# Reading a Strand-Paired Interface, One Mutation at a Time

The target is a bacteriophage protein; the sequence shown may be only one domain of it.

Target sequence: MATFNKFQAFVEALAEKQHNLQSDTLRVMLSNTAPAATNAVKADITEIAAGNGYVAGGPQATVSSSAQTSGTYKLVLADTVITASGGSIGPVRYAVLYNATSGGLIGFWDYGSAITLNTGETLTVDFDDAAGVLTLA

The binder is a 66-residue miniprotein.

Starting design: SEVYAEGDNVYIDFYPDDGGDRSGVNRLRIPAAQALARRDDVLRRFENSADPYLRENLERVLRELQ

Here is the predicted structure of the unmutated complex.
Amino acid sequence: MATFNKFQAFVEALAEKQHNLQSDTLRVMLSNTAPAATNAVKADITEIAAGNGYVAGGPQATVSSSAQTSGTYKLVLADTVITASGGSIGPVRYAVLYNATSGGLIGFWDYGSAITLNTGETLTVDFDDAAGVLTLA
Amino acid sequence: SEVYAEGDNVYIDFYPDDGGDRSGVNRLRIPAAQALARRDDVLRRFENSADPYLRENLERVLRELQ
Repeated sequence: MATFNKFQAFVEALAEKQHNLQSDTLRVMLSNTAPAATNAVKADITEIAAGNGYVAGGPQATVSSSAQTSGTYKLVLADTVITASGGSIGPVRYAVLYNATSGGLIGFWDYGSAITLNTGETLTVDFDDAAGVLTLA
Repeated sequence: SEVYAEGDNVYIDFYPDDGGDRSGVNRLRIPAAQALARRDDVLRRFENSADPYLRENLERVLRELQ
């Protein structure tokens, strides 16, 4: 069971070949505007301003594992680290995982408060490597 | 959320509140010296947190570091 909120369109897009979760480029972009469950593509999200260590579109979320075990698929992503330099990043409340190859949204995390990174501070998006960010059973 | 000091850093771990199997942690790291030097600014960033205890726990951790 994922701890992040899947977008409604993701499951259809997955079934209809719009995601190769193993080999497409996945990214985490940051937002201070609540995503809607009905959002479907990257352009639906209001991204925070680029700069100070945050690049437009967000850092790549590297696939550590994309595999099944006993018929249960699990996607595991390496940690994604964002470091503020030369100024501040934020405010940020949401991290949004999306497919940069297809433009399709996957899911998002809500931090519960707006977070600002000052120079020298980091935010790690830790995709639980034991449970994975996403499973299909 | 959980607030703690480890090594030369203050950490804030933001846990998703769903109790599900696929929990992740989003972690803010603030260098301890920076957090102490800018204590009021750091605390102000979290005064409107949805976690009602975050600011209090952060203040406690900073006090223990001094």

Everything below, structures and outcomes alike, is computed by a structure prediction model; no experiment has tested it.

## The site and the starting contacts

The binder's strand 3 lies alongside a target strand. Backbone hydrogen bonds link the binder's V25, R27 and R29 to the target's D126, T124 and T122. Around this ladder, binder F14 and L28 touch target I115, and N26 touches Y111 and V125. On helix 1, R45 forms a salt bridge with target E121 and a hydrogen bond to the backbone of T116. The starting design is the first baseline. Each step mutates the current baseline, and a mutation is carried forward only if predicted binding improves.

## Strand 3 and the loop before it

The first step is I30V. In the baseline, I30 rests against target E121. Introduce I30V and what you get is no clear shift in predicted binding, so the baseline stays. V30 still touches E121. One small hydrophobic side chain replaces another, which probably explains the quiet result.

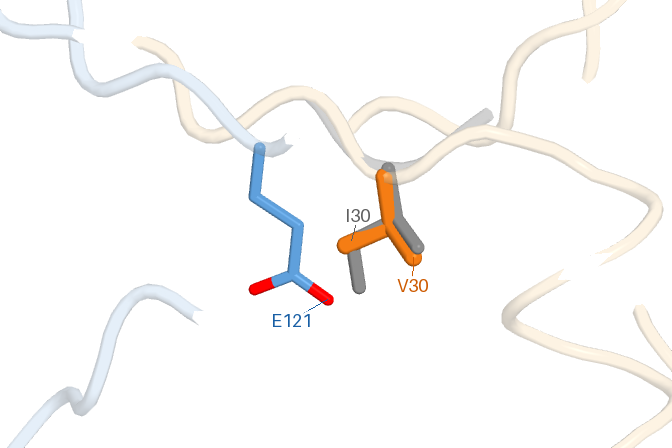
Close-up of I30V beside target E121, with the old side chain in gray, the new one in orange and the target in blue. Throughout, dashed lines are the polar contacts of just the one model drawn; the text goes by what most predictions agree on, which may be fewer bonds.

The next step pairs D18N with L28K. D18, in a loop, has no lasting target contact, while L28 touches target I115. The consequence for complex formation is a predicted loss, and the baseline stays. The model places neither new side chain with confidence. A charged lysine probably suits the neighborhood of I115 less well than leucine, but the pair doesn't separate the two effects.

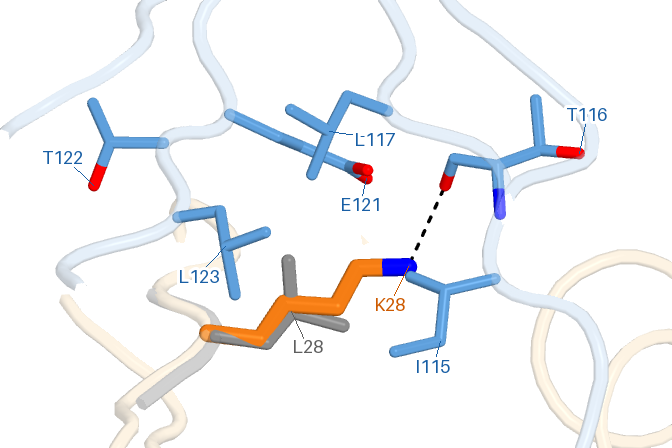
Close-up of L28K near target I115, L117, E121 and L123.

R22K and S23A come together in the loop leading into strand 3. R22 grazes target T3, D128, A131 and G132; S23 grazes W109 and D128. Per the model, binding relative to the baseline moves neither clearly up nor down, and the baseline stays. K22 now grazes only D128, and A23 rests against it. Lysine keeps arginine's positive charge, which may help explain the tolerance.

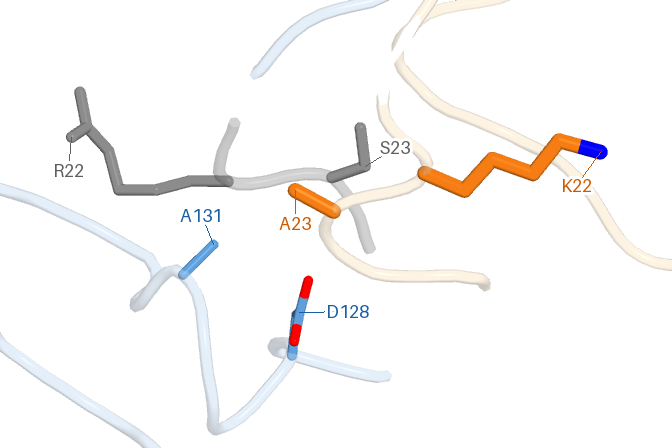
Close-up of R22K and S23A near target D128 and A131, with the old binder laid onto the new pose.

V25K and R27W follow, both within the strand pairing. V25 bonds through its backbone to target D126 and also rests against it; R27 bonds through its backbone to T124. The double mutation probably makes no real difference to predicted binding, and the baseline stays. Both backbone bonds survive, and W27 adds contacts with T124 and D126, while L28 loses I115. The preserved backbone pairing may be why so large a change in side chains is tolerated.

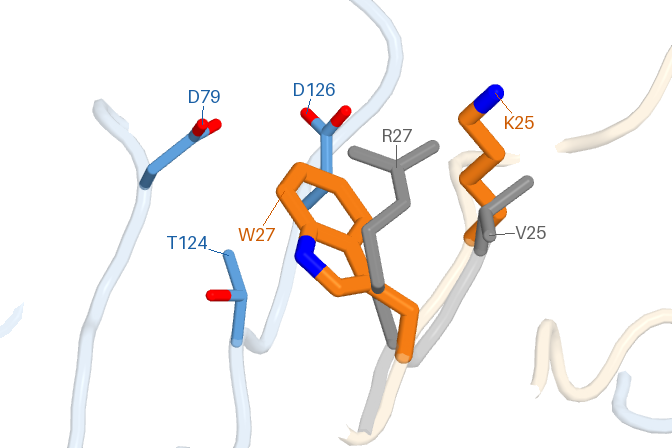
Close-up of V25K and R27W near target D79, T124 and D126.

## The middle of strand 3

L28S tests position 28 alone. In the baseline, L28 touches target I115. Here's the takeaway for L28S: predicted binding deteriorates, so the baseline stays. The model has no settled position for S28. Serine is smaller and more polar than leucine, so it probably offers I115 too little hydrophobic surface.

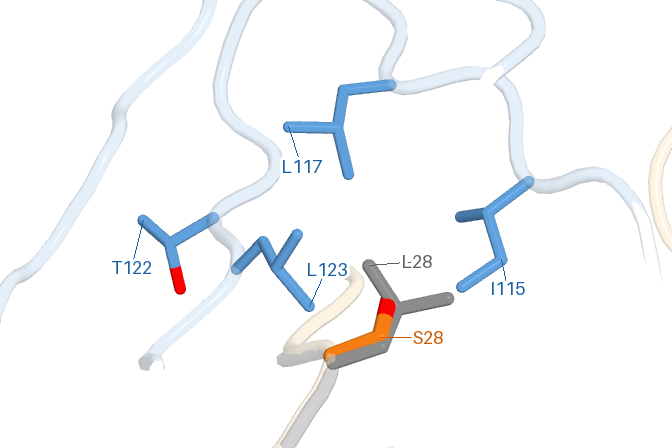
Close-up of L28S near target I115, L117, T122 and L123.

Next come N26F and I30M together. N26 touches target Y111 and V125, and I30 touches E121. The outcome for engagement of the target is a large predicted improvement, and this double mutant becomes the baseline. F26 reaches L30, V92, A95, Y111, I115, L123 and V125, a largely hydrophobic group that probably welcomes an aromatic ring. M30 keeps the E121 contact. Elsewhere, P16 gains Y111, D17 gains a backbone bond with D110, and R27 gains a salt bridge with D126, while L28 loses I115. The step alone can't divide the credit between the two mutations.

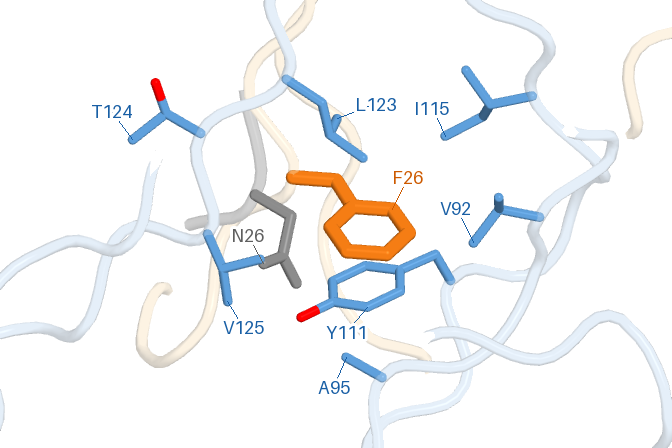
Close-up of N26F near target V92, A95, Y111, I115, L123 and V125.

The following step combines V25I with F26N, which restores the original asparagine. V25 holds its backbone bond to D126, and F26 has the broad contacts just described. Introduce the pair and what you get is a predicted decline in binding; the baseline stays. I25 keeps the backbone bond, but N26 touches only Y111 and V125, and the contacts from P16 and D17 disappear. The smaller, polar asparagine probably gives up hydrophobic contact, though V25I may also play a part.

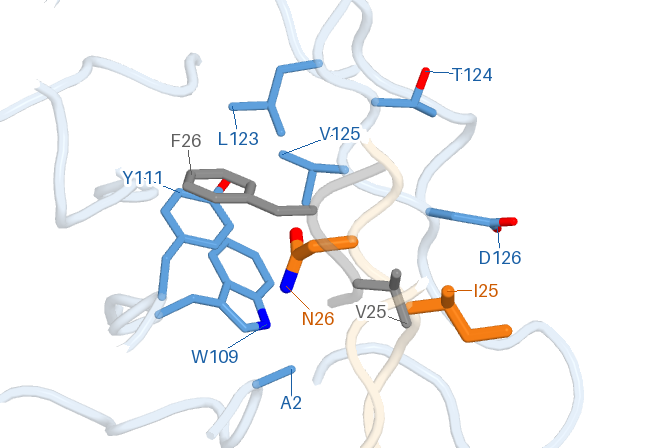
Close-up of V25I and F26N near target W109, Y111, L123, V125 and D126.

L28Y returns to position 28, where L28 now touches target L117. The consequence for complex formation is a predicted loss, and the baseline stays. On paper Y28 does more: it touches I115, L117 and E121 and hydrogen-bonds to E121. Meanwhile P16 and D17 lose their contacts with Y111 and D110, and F26 loses L123. Accommodating the bulkier tyrosine may disturb these neighbors, but the contacts don't settle the matter.

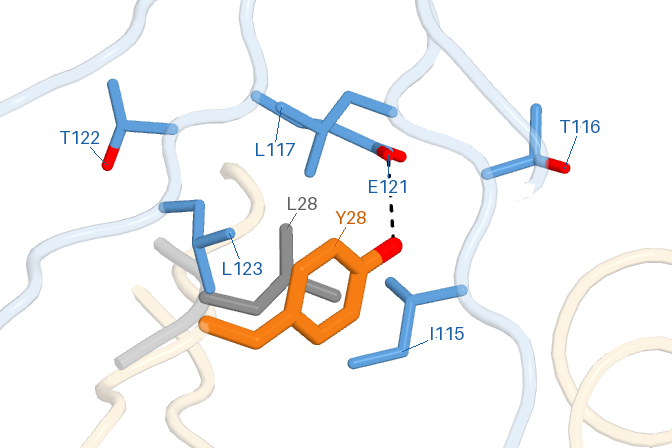
Close-up of L28Y near target I115, L117, E121 and L123.

F26K changes position 26 alone, swapping the phenylalanine and its seven target contacts for lysine. Per the model, binding relative to the baseline moves downward, and the baseline stays. K26 touches only Y111 and L123, and L28 loses L117. A positive charge is probably a poor match for this mostly hydrophobic surrounding.

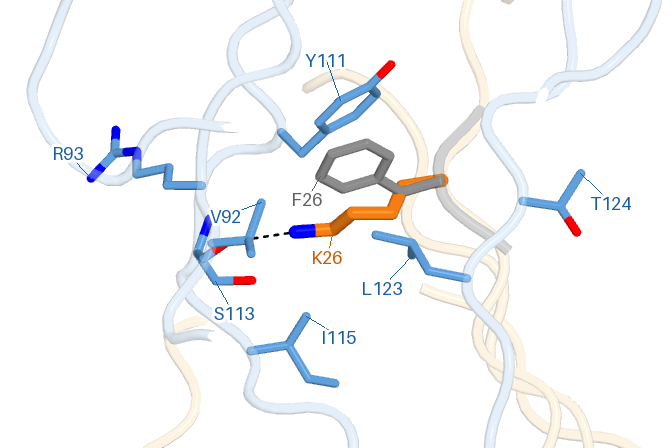
Close-up of F26K near target V92, Y111, I115 and L123.

R22Y and F26I are made together. R22 merely grazes target D128, while F26 has its full set of contacts. The pair probably makes no clear difference to predicted binding, and the baseline stays. Y22 still only grazes D128, and I26 keeps Y111, L123 and V125. Isoleucine remains hydrophobic, which may compensate for its shorter contact list, although an effect from R22Y can't be excluded.

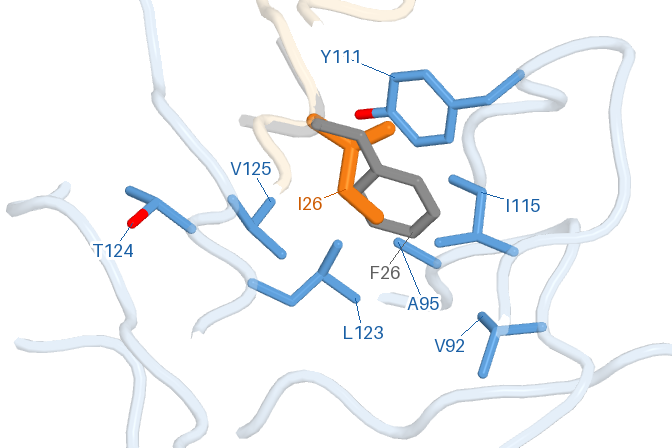
Close-up of F26I near target V92, A95, Y111, I115, L123 and V125.

## The start of strand 3, and helix 1

G24A adds a single methyl group. G24 lightly touches target W109, Y111, D126, F127 and D128. Here's the takeaway for G24A: predicted binding improves by a large margin, and the mutant becomes the baseline. A24 rests against W109 and F127, and its backbone hydrogen-bonds to Y111. The small hydrophobic methyl probably suits these two aromatic residues.

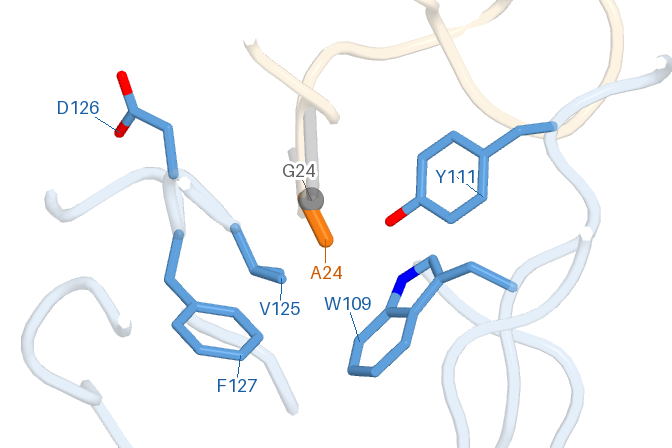
Close-up of G24A near target W109, Y111, D126 and F127.

R45E reverses a charge on helix 1. R45 forms a salt bridge with target E121 and a hydrogen bond to the backbone of T116. The outcome for engagement of the target is a predicted loss, and the baseline stays. E45 keeps the bond to T116 but not the salt bridge. Two negative charges now sit where opposite charges had paired, a likely reason for the decline.

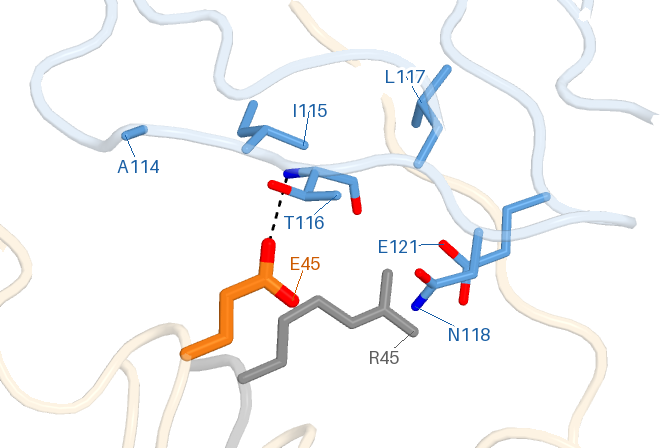
Close-up of R45E near target T116, L117, N118 and E121.

## Strand 3 and helix 1 again

F26Y keeps the aromatic ring and adds a hydroxyl. F26 touches L30, V92, A95, Y111, I115, L123 and V125. Introduce F26Y and what you get is a large predicted decline in binding; the baseline stays. Y26 loses V92 and I115 but keeps the other five and gains a hydrogen bond to the backbone of Y94. The added polarity may be unwelcome here, yet the contacts don't explain so large a drop.

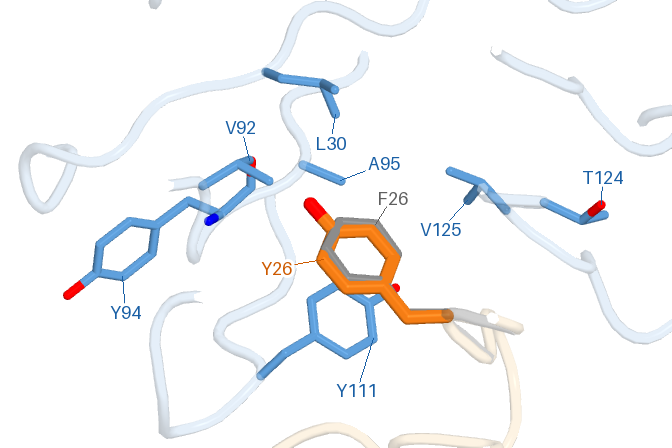
Close-up of F26Y near target L30, Y94, A95, Y111 and V125.

L36I is a conservative swap on helix 1, at a residue with no lasting target contact. The consequence for complex formation is, by prediction, no clear difference, and the baseline stays. I36 has no lasting contact either, which fits the result.

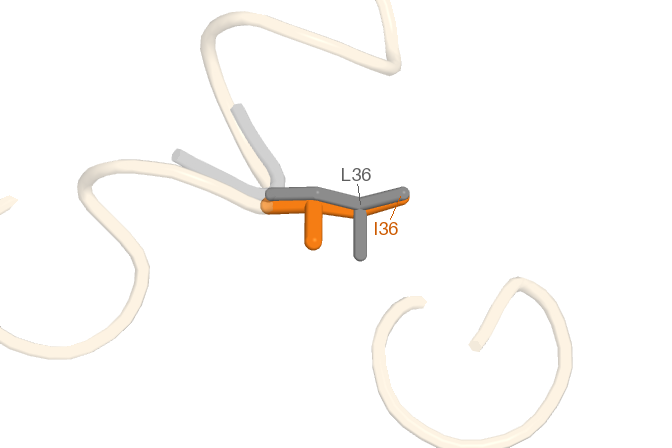
Close-up of L36I, with no target residue close enough to be drawn.

A24R places a long, charged side chain where A24 touches target W109 and F127. Per the model, binding relative to the baseline moves downward, and the baseline stays. R24 still touches W109 and hydrogen-bonds to the backbone of G132, but F127 is lost, along with S23's hydrogen bonds to W109 and D128. Arginine's size probably upsets an arrangement that suits alanine.

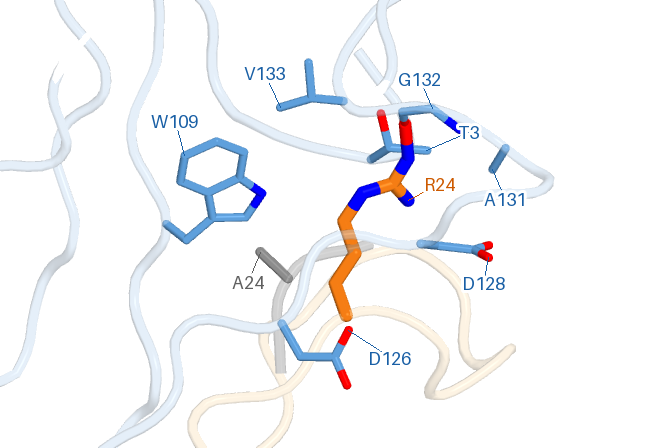
Close-up of A24R near target W109, D128 and G132.

F26N now tests asparagine without a companion mutation, again replacing F26 and its seven contacts. It probably impairs predicted binding, and the baseline stays. N26 touches Y111 and L123 and hydrogen-bonds to Y111. One polar bond probably doesn't repay the lost hydrophobic contact.

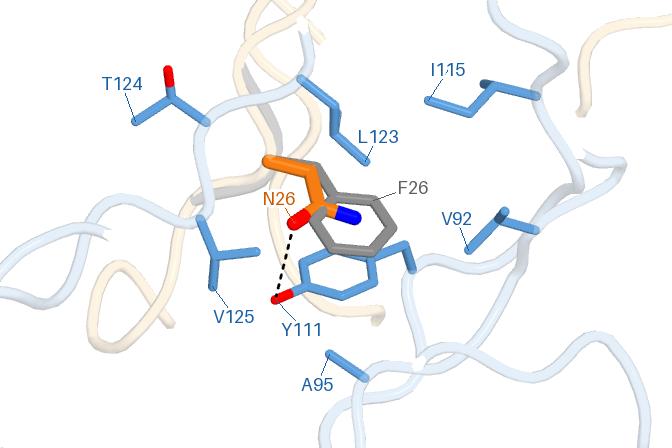
Close-up of F26N near target V92, A95, Y111, I115, L123 and V125.

R45V removes the charge that R45 uses to pair with E121, and with it the hydrogen bond to the backbone of T116. Here's the takeaway for R45V: predicted binding deteriorates sharply, so the baseline stays. V45 has no lasting target contact. Valine can form neither a salt bridge nor a side-chain hydrogen bond, which probably accounts for much of the loss.

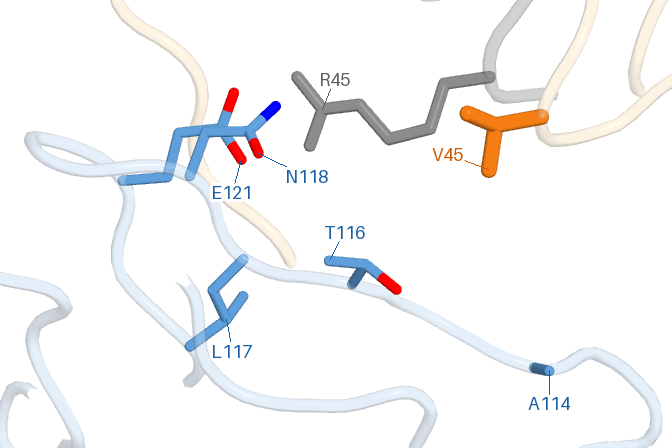
Close-up of R45V near target T116, L117, N118 and E121.

## The binder's far loop, then strand 3

A50N lies in a loop, where the backbone of A50 hydrogen-bonds to target S113. The outcome for engagement of the target is no clear predicted change, and the baseline stays. N50 keeps that backbone bond and adds contact with G112. The surviving bond may be why the swap is tolerated.

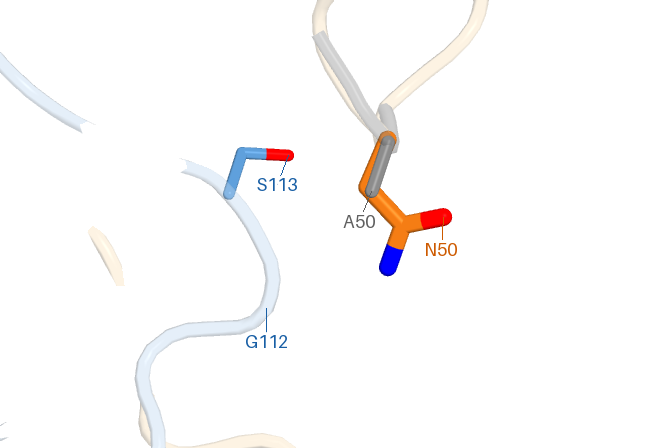
Close-up of A50N near target G112 and S113.

F26M and R29H are made together. F26 has its seven contacts; R29 pairs with T122 through its backbone and also hydrogen-bonds to it with its side chain. Introduce both and what you get is a predicted decline in binding; the baseline stays. M26 keeps V92, Y111, I115 and L123, while H29 keeps the backbone pairing but loses the side-chain bond. Either change could contribute, and the step can't separate them.

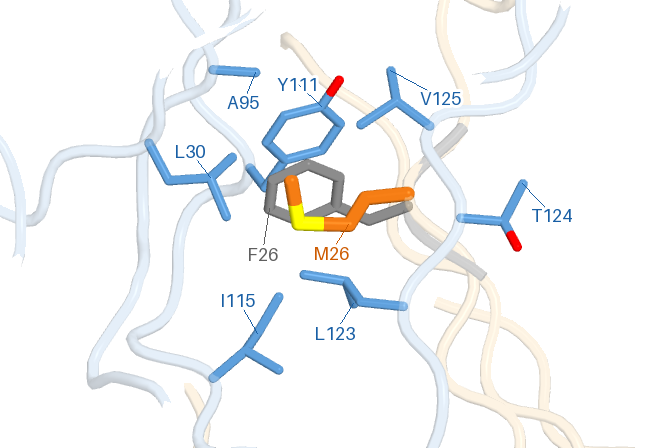
Close-up of F26M near target L30, A95, Y111, I115, L123 and V125.

## The finished interface

The best design is the last baseline, which carries N26F, I30M and G24A. Its binding is predicted to be far better than the starting design's, and the model is confident of its interface.

Final design: SEVYAEGDNVYIDFYPDDGGDRSAVFRLRMPAAQALARRDDVLRRFENSADPYLRENLERVLRELQ

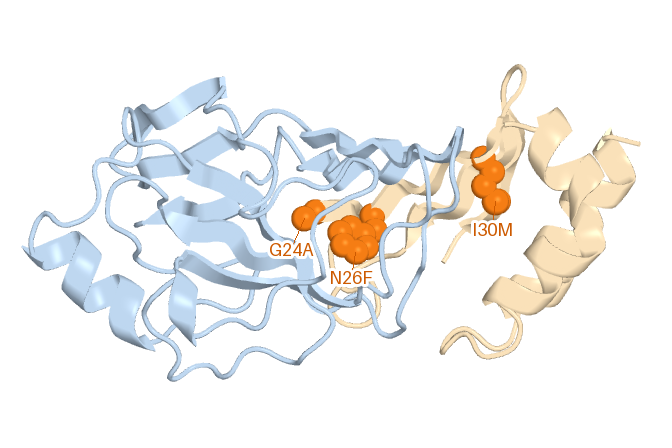
The whole final complex, with the target in pale blue, the binder in pale orange and the mutated side chains as orange spheres.

## What this target wants from a binder

The predictions favor a binder strand paired with target residues T122 to D126, with well-chosen side chains around that ladder.

Position 26 favors a large hydrophobic side chain, best exemplified by phenylalanine. Lysine, asparagine and tyrosine all fare worse in single mutations. Isoleucine seems tolerable, though it was tried only with R22Y; methionine's decline is clouded by R29H.

Position 24 favors something small: alanine is predicted to be far better than glycine, and arginine worse than alanine. Position 28 favors leucine over serine or tyrosine, and probably over lysine. Position 45 favors arginine, which can pair with E121; glutamate is worse and valine much worse.

Other positions look more forgiving. I30V changes little, and the separate value of M30 is unknown. The swaps at 36 and 50 are tolerated, as are the paired changes at 22 and 23.

What to avoid, then, is polarity or charge at position 26, bulk at position 24, and loss of the positive charge at position 45. A longer contact list is not a reliable guide either: L28Y gains contacts of its own and is still predicted to bind less well.